# Redesigning a nanobody against a Flaviflexus PTS sugar transporter

The target was a PTS sugar transporter from Flaviflexus, possibly a single domain of it: MEKADSLVAALGGRENITRVEACITRIRVEVNALDPVSEDELKEAGAHGVVVQQNNVVQIVVGPDAEDVAEHMV

The starting nanobody, numbered sequentially along its chain, was: EVQLQASGGGLVQAGGSLRLSCAASRSISDLLLMGWYRQAPGKQRELVASITIYGDIYYPDSVKGRFAISRDNAENTVYLQMNSLKPEDTAVYYCNTFDNDDRDFWGQGTQVTVSS

Computed backbone of the complex, before any changes:
Amino acid sequence: MEKADSLVAALGGRENITRVEACITRIRVEVNALDPVSEDELKEAGAHGVVVQQNNVVQIVVGPDAEDVAEHMV
Amino acid sequence: EVQLQASGGGLVQAGGSLRLSCAASRSISDLLLMGWYRQAPGKQRELVASITIYGDIYYPDSVKGRFAISRDNAENTVYLQMNSLKPEDTAVYYCNTFDNDDRDFWGQGTQVTVSS
Repeated sequence: MEKADSLVAALGGRENITRVEACITRIRVEVNALDPVSEDELKEAGAHGVVVQQNNVVQIVVGPDAEDVAEHMV
Repeated sequence: EVQLQASGGGLVQAGGSLRLSCAASRSISDLLLMGWYRQAPGKQRELVASITIYGDIYYPDSVKGRFAISRDNAENTVYLQMNSLKPEDTAVYYCNTFDNDDRDFWGQGTQVTVSS
């Protein structure tokens, strides 16, 4: 899934991702480091909103396909 | 815990306007994301507007240019201004946020009915 692959790349690659969870229209991602996370690339990949939290959590609004996208990001 | 109270729905003629309010039980200045959703009979709940703590705003194409989300931190309220309303906008409208423990909180819905 191209959308999922683009989001993974914007999060610093699969090796930077430790957990992915979906809730309705939002994907919650835990990462090892925030430095490689690019908000601009997330928006280009289809994110409608991005919130970067200091506890290494990134919240991504993707829309009604959030669960399907999240399944392909793992 | 956050309690949300959505209000401002009603019956309106096509082309008309309504302003929905979502009042929060605590300060919204620390809430990372707030959104407005709608659900029409027989359809899935869909996002119609969101605003992040940073002020980033999203609208789907179906409402872009007609709906406007805003926040008033002094009033602990998020608004949805709906202009140029169409019968297709008829739905129950809900507001949503989440806390630091990733628990989603939903307001009670407010009915919007647009007649032709």

All structures and binding effects described here were computed, and none was measured.

## Round 1: L32->A

Binder L32, in CDR1, lay against target V51 and Q53. Relative to the starting design, L32->A gave an equivalent predicted binder and was not kept. Alanine still reached V51, suggesting that the Q53 contact added little.

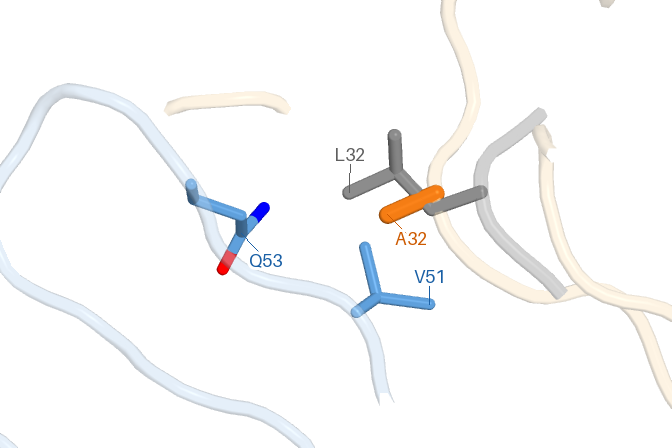
L32->A beside target V51 and Q53, with the old side chain gray, the new one orange and target residues blue. In every panel, a dashed line is a polar contact in that particular model; the description keeps to bonds found in a majority of the models.

## Round 2: Y58->V

Y58->V shrank a CDR2 residue resting on target H48. It neither helped nor hurt predicted binding and was set aside. Valine still touched H48, so the ring seemed dispensable, although binder D56 lost its salt bridge to target K43.

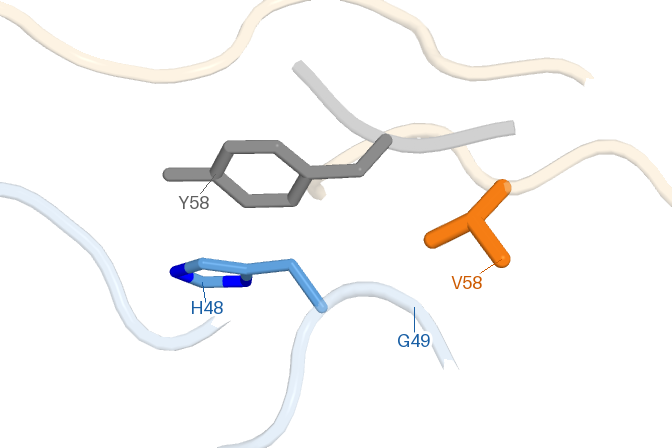
Y58->V beside target H48 and G49.

## Round 3: D102->Q, D104->V

These replacements removed two CDR3 charges: D102 paired with target R28 and hydrogen-bonded to Q59, while D104 paired with target R26. The variant was predicted to bind worse than the working design, still the original nanobody. It could not be placed reliably, but neutral side chains would forfeit those salt bridges.

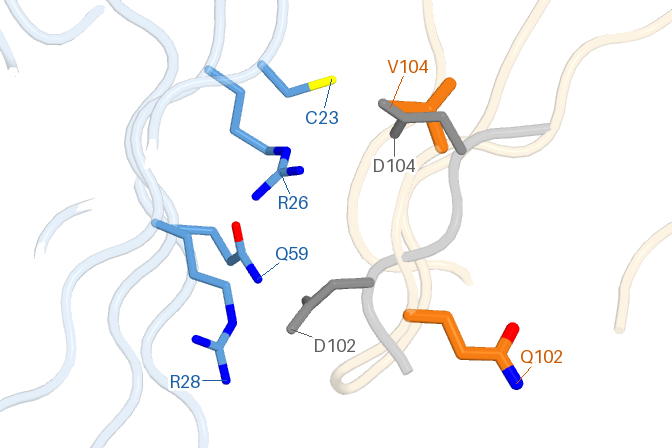
D102->Q and D104->V near target R26, R28 and Q59.

## Round 4: L32->F, Y54->R, Y58->D, D102->Y

All three CDRs changed. Binder Y54 had hydrogen-bonded to the backbone of target V52, while L32, Y58 and D102 had contacts including target V51, H48 and R28, respectively. The combination made a poorer predicted binder and was dropped. Its position on the target was uncertain, and no single replacement could be blamed.

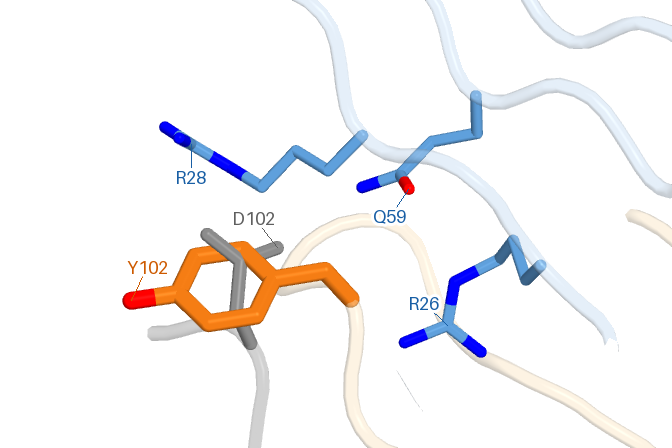
D102->Y near target R26, R28 and Q59.

## Round 5: Y58->W, F98->P, D102->K, D104->N

This set altered the binder's contact with target H48, both salt-bridging aspartates, and F98, which lay against target R26 and Q59. It hurt predicted binding and was discarded. No dependable structure emerged, though lysine could have repelled the target's arginines and proline could have distorted CDR3.

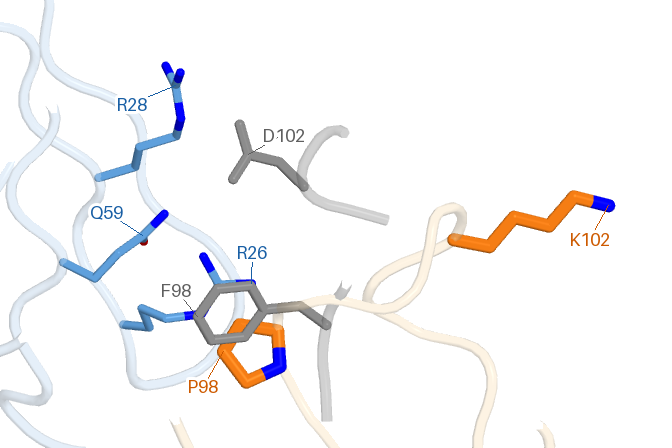
D102->K and F98->P, overlaid on the earlier design's pose, near target R26, R28 and Q59.

## Round 6: F98->I

F98->I exchanged the CDR3 ring touching target R26 and Q59 for a branched aliphatic side chain. According to the prediction, the variant bound about as well as the working design, which stayed unchanged. The ring appeared unnecessary, although isoleucine's contacts could not be established.

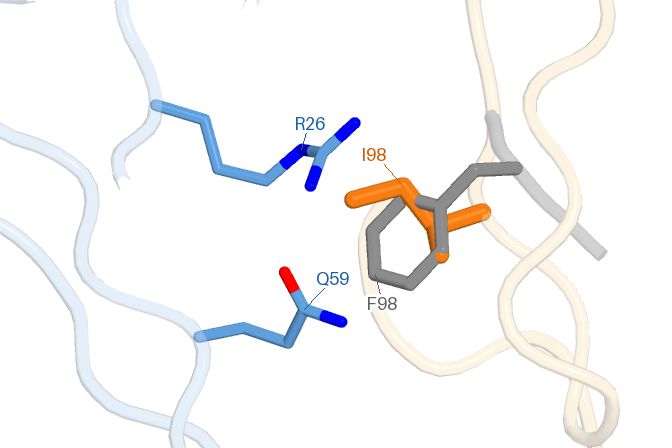
F98->I beside target R26 and Q59.

## Round 7: L32->A, D102->Y, D104->E

The binder's leucine at target V51 and Q53 was trimmed, and its aspartates facing target R28 and R26 were replaced. The result was a poorer predicted binder and was not retained. The complex was unresolved, but since L32->A alone had been neutral, suspicion fell on CDR3.

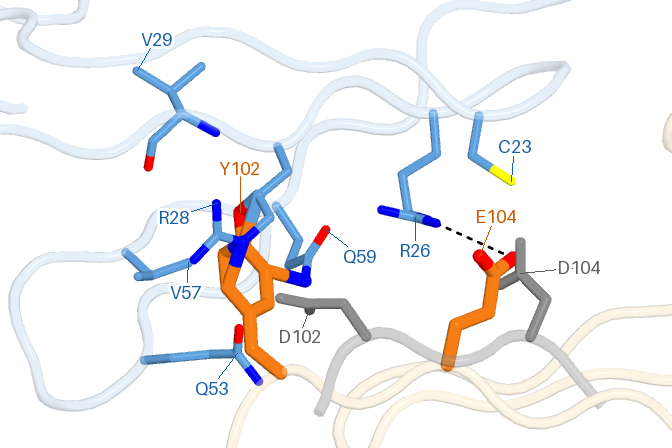
D102->Y and D104->E near target C23, R26, R28 and Q59.

## Round 8: Y58->V, D102->Y

Binder Y58 had touched target H48, and D102 had engaged target R28 and Q59. Replacing both hurt predicted binding, so the original nanobody remained the working design. No trustworthy contacts were available. Because Y58->V alone had been harmless, D102->Y was the likelier cause in this background.

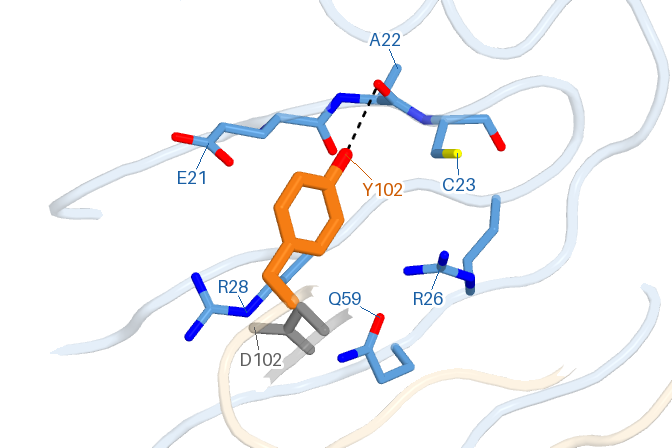
D102->Y near target C23, R26, R28 and Q59.

## Round 9: L33->Y, F98->I, D104->E

L33 in CDR1 sat against target V61. In CDR3, F98 touched target R26 and Q59, and D104 paired with R26. The variant was predicted to bind better and became the working design.

Y33 kept the contact with target V61, I98 stayed against R26, and E104 preserved the salt bridge while also reaching target C23. F98->I alone had been neutral, so the larger Y33 or longer E104 may have improved the fit, though neither was isolated.

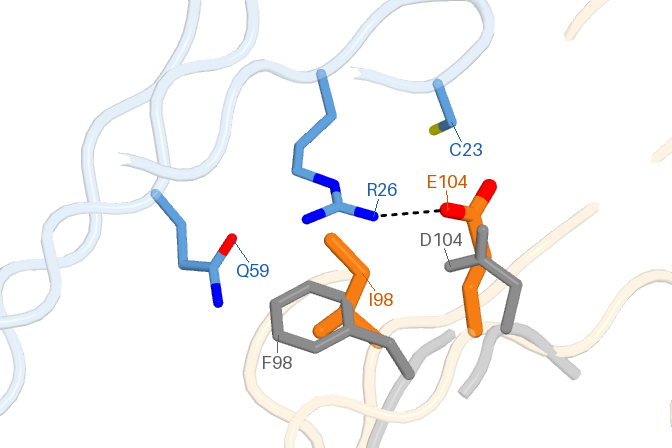
D104->E and F98->I beside target C23, R26 and Q59.

## Round 10: Y33->L, I57->K, Y58->E, I98->F

Binder Y33 and I98, touching target V61 and R26, reverted. Charges entered CDR2 at I57, which had no lasting contact, and Y58, which touched and hydrogen-bonded to target H48. This made a much poorer predicted binder and was rejected. The binding geometry was unclear, but undoing much of round 9 and putting a charge at a packing position could both have contributed.

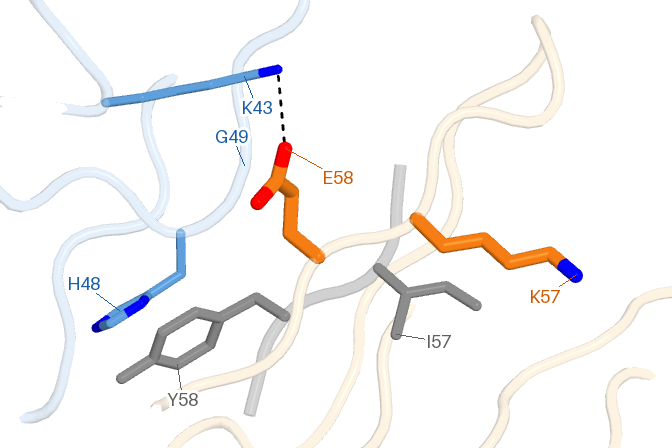
Y58->E and I57->K near target K43, H48 and G49.

## Round 11: Y58->V

Y58->V removed the binder's ring and hydrogen bond at target H48. It helped predicted binding and was carried forward.

Valine still touched H48, which now hydrogen-bonded to framework Y37. Binder Y33 gained contact with target G49 and E104 with target T25, while Y37 and W106 stopped leaning on target T25 and I24. The smaller residue probably let the nanobody settle differently. The same replacement had been neutral in round 2, so its value apparently depended on the round 9 changes.

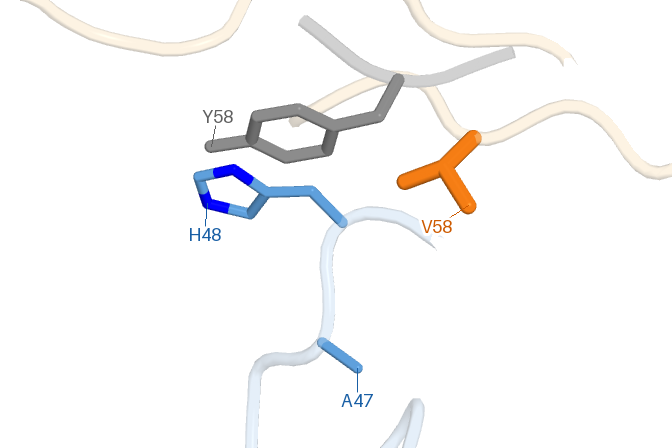
Y58->V beside target A47 and H48.

## Round 12: L31->F, D102->Y

L31 in CDR1 had no stable target contact. Binder D102 paired with target R28, hydrogen-bonded to Q59 and made a backbone hydrogen bond to R26. The variant was predicted to bind better than the working design and took its place.

Y102 gave up the salt bridge but kept the backbone bond, lay against target Q53 and Q59, and hydrogen-bonded to Q53. Binder L32 and T52 loosened from target V51, and V58 from H48. F31 made no steady contact, so tyrosine was the likelier contributor. It had appeared in poorer variants earlier, suggesting that it needed the remodelled interface.

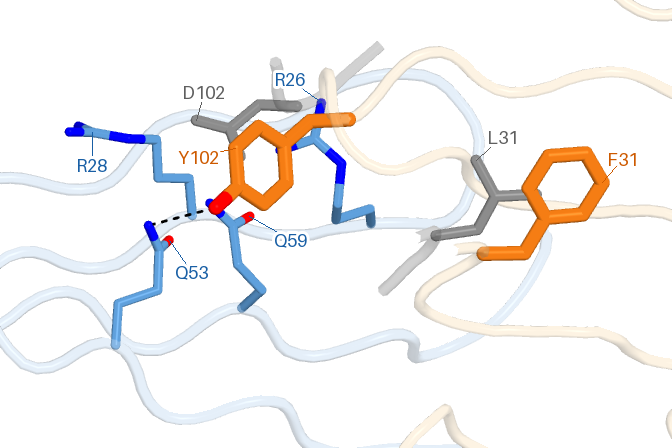
D102->Y and L31->F with target R26, R28, Q53 and Q59.

## Round 13: L32->A

By now, binder L32 only grazed target V51. L32->A made a better predicted binder and was kept. Alanine also just brushed V51, while binder I98 gained contact with target V61 and Y102 lost its hydrogen bond to Q53. Removing underused bulk may have allowed closer packing elsewhere, a benefit not seen in round 1.

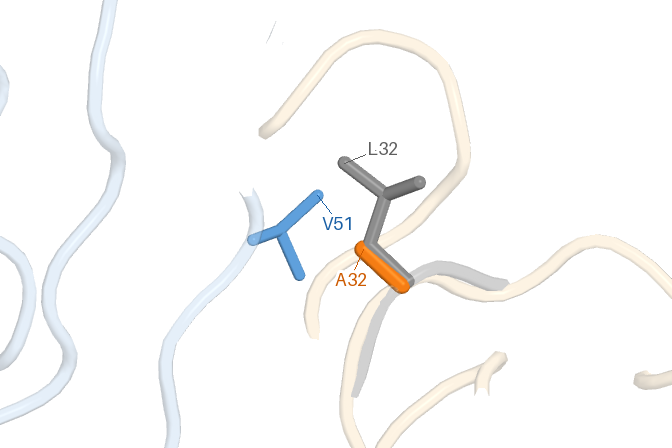
L32->A beside target V51.

## Round 14: A32->D, Y54->A, N96->S, E104->R

Binder A32 and N96 lightly touched target V51 and T25, respectively, and Y54 contacted target V51 and the V52 backbone. E104 nestled against target I24 and T25, hydrogen-bonding to the latter's backbone and side chain. The replacements hurt predicted binding badly and were dropped. No reliable arrangement was found, but the charge reversal at 104, near target R26, was a plausible culprit.

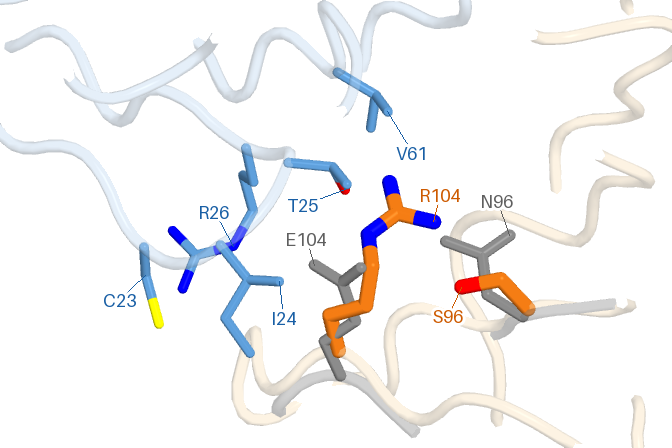
E104->R and N96->S, overlaid on the earlier design's pose, near target I24, T25 and R26.

## Round 15: Y54->N, I57->T, N100->D, D101->Y

Of these CDR2 and CDR3 residues, only Y54 consistently touched the target, at V51 and the V52 backbone. The variant was predicted to bind better, and all four replacements entered the working design. None of the new residues engaged the target steadily, so the contacts did not explain the gain.

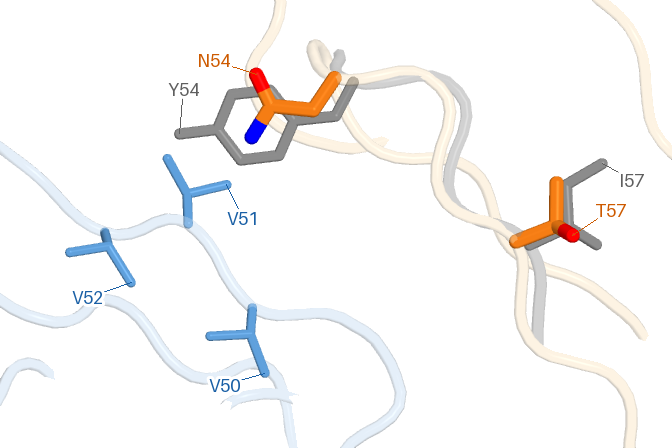
Y54->N and I57->T near target V50, V51 and V52.

## Round 16: Y102->S

Binder Y102 lay across target R26, Q53 and Q59, with a backbone hydrogen bond to R26. Y102->S made a far poorer predicted binder, so tyrosine stayed. Serine hydrogen-bonded to target Q53 and N55 and touched V57, which apparently could not replace the ring's broad packing and the link to R26.

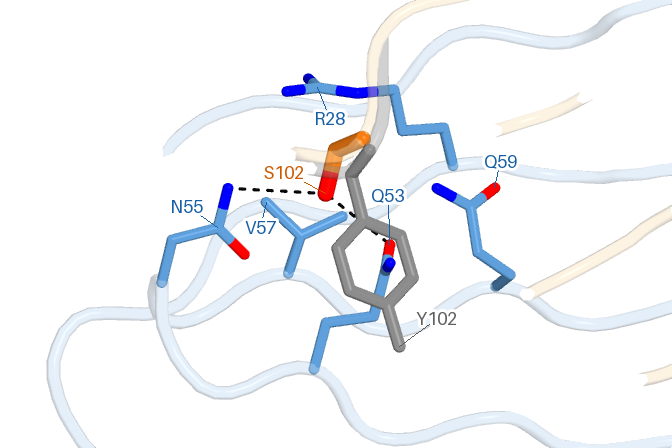
Y102->S, with the old binder overlaid on the new pose, near target Q53, N55, V57 and Q59.

## Round 17: S50->D, Y102->D

S50 in CDR2 hydrogen-bonded to the backbone of target H48, while Y102 covered target R26, Q53 and Q59. Aspartate at both sites severely hurt predicted binding and was not adopted. The complex could not be modelled with confidence. Losing the ring and placing a charge against the target's backbone were both possible causes.

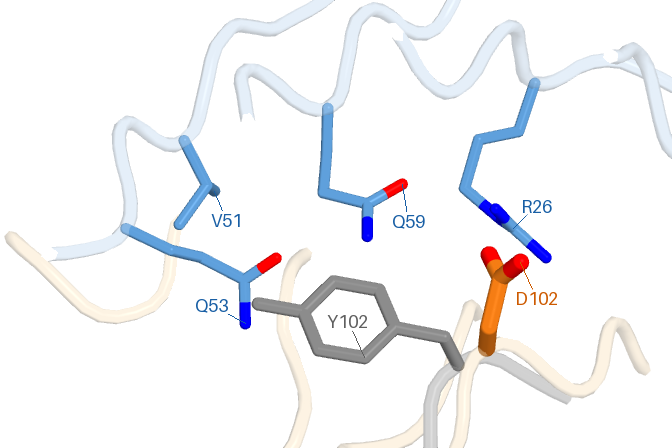
Y102->D, overlaid on the earlier design's pose, near target R26, Q53 and Q59.

## Round 18: Y102->E

Y102->E swapped the binder's ring at target R26, Q53 and Q59 for a flexible acid. The variant was predicted to bind far worse and was discarded. Glutamate kept the backbone bond, formed salt bridges with target R26 and R28 and hydrogen-bonded to Q59, while binder T52 lost contact with target G49. Charged groups are costly to strip of water, which may be why these pairings fell short of aromatic packing.

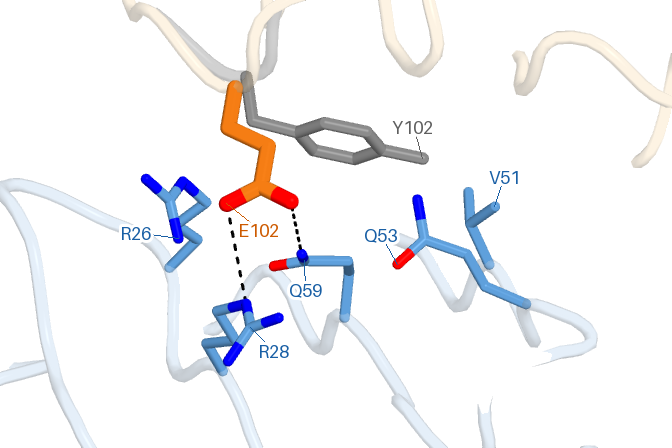
Y102->E beside target R26, R28, Q53 and Q59.

## Round 19: Y33->F

Y33->F removed the hydroxyl from the CDR1 ring resting on target H48, G49 and V61. It made a poorer predicted binder, and Y33 was retained. Phenylalanine touched the same residues, so the hydroxyl seemed to matter for a reason the contacts did not reveal.

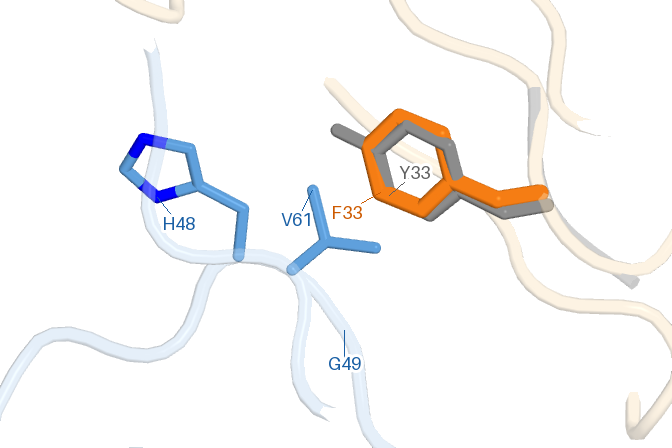
Y33->F beside target H48, G49 and V61.

## The final design and what the predictions favored

The best design came from round 15 and was predicted to bind far better than the start, with a confidently modelled interface: EVQLQASGGGLVQAGGSLRLSCAASRSISDFAYMGWYRQAPGKQRELVASITINGDTVYPDSVKGRFAISRDNAENTVYLQMNSLKPEDTAVYYCNTIDDYYREFWGQGTQVTVSS

It carried L31->F, L32->A, L33->Y, Y54->N, I57->T, Y58->V, F98->I, N100->D, D101->Y, D102->Y and D104->E.

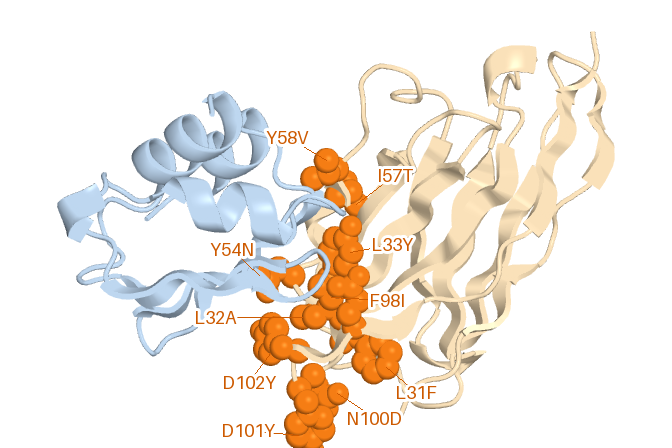
The final complex, with the target pale blue, the binder pale orange and side chains that differ from the start as orange spheres.

In CDR3, the predictions favored tyrosine at 102 across target R26, Q53 and Q59, a hydrophobic residue such as isoleucine at 98 against R26, and glutamate at 104 against the target's I24 and T25 loop. Around target H48 and G49, they favored tyrosine at binder position 33, which also reached target V61, and a compact valine at 58, supported by the binder's unchanged Y37, L47, S50 and T52. A small alanine suited position 32.

The predictions argued against serine or an acid at 102 once the interface had been remodelled, and against phenylalanine at 33. Variants lacking an acid at 104, or gaining one at 32, 50 or 58, also fared worse, though always alongside other replacements. Finally, A32, V58 and Y102 were favored only after Y33, I98 and E104 were in place, so they are best treated as parts of one interface.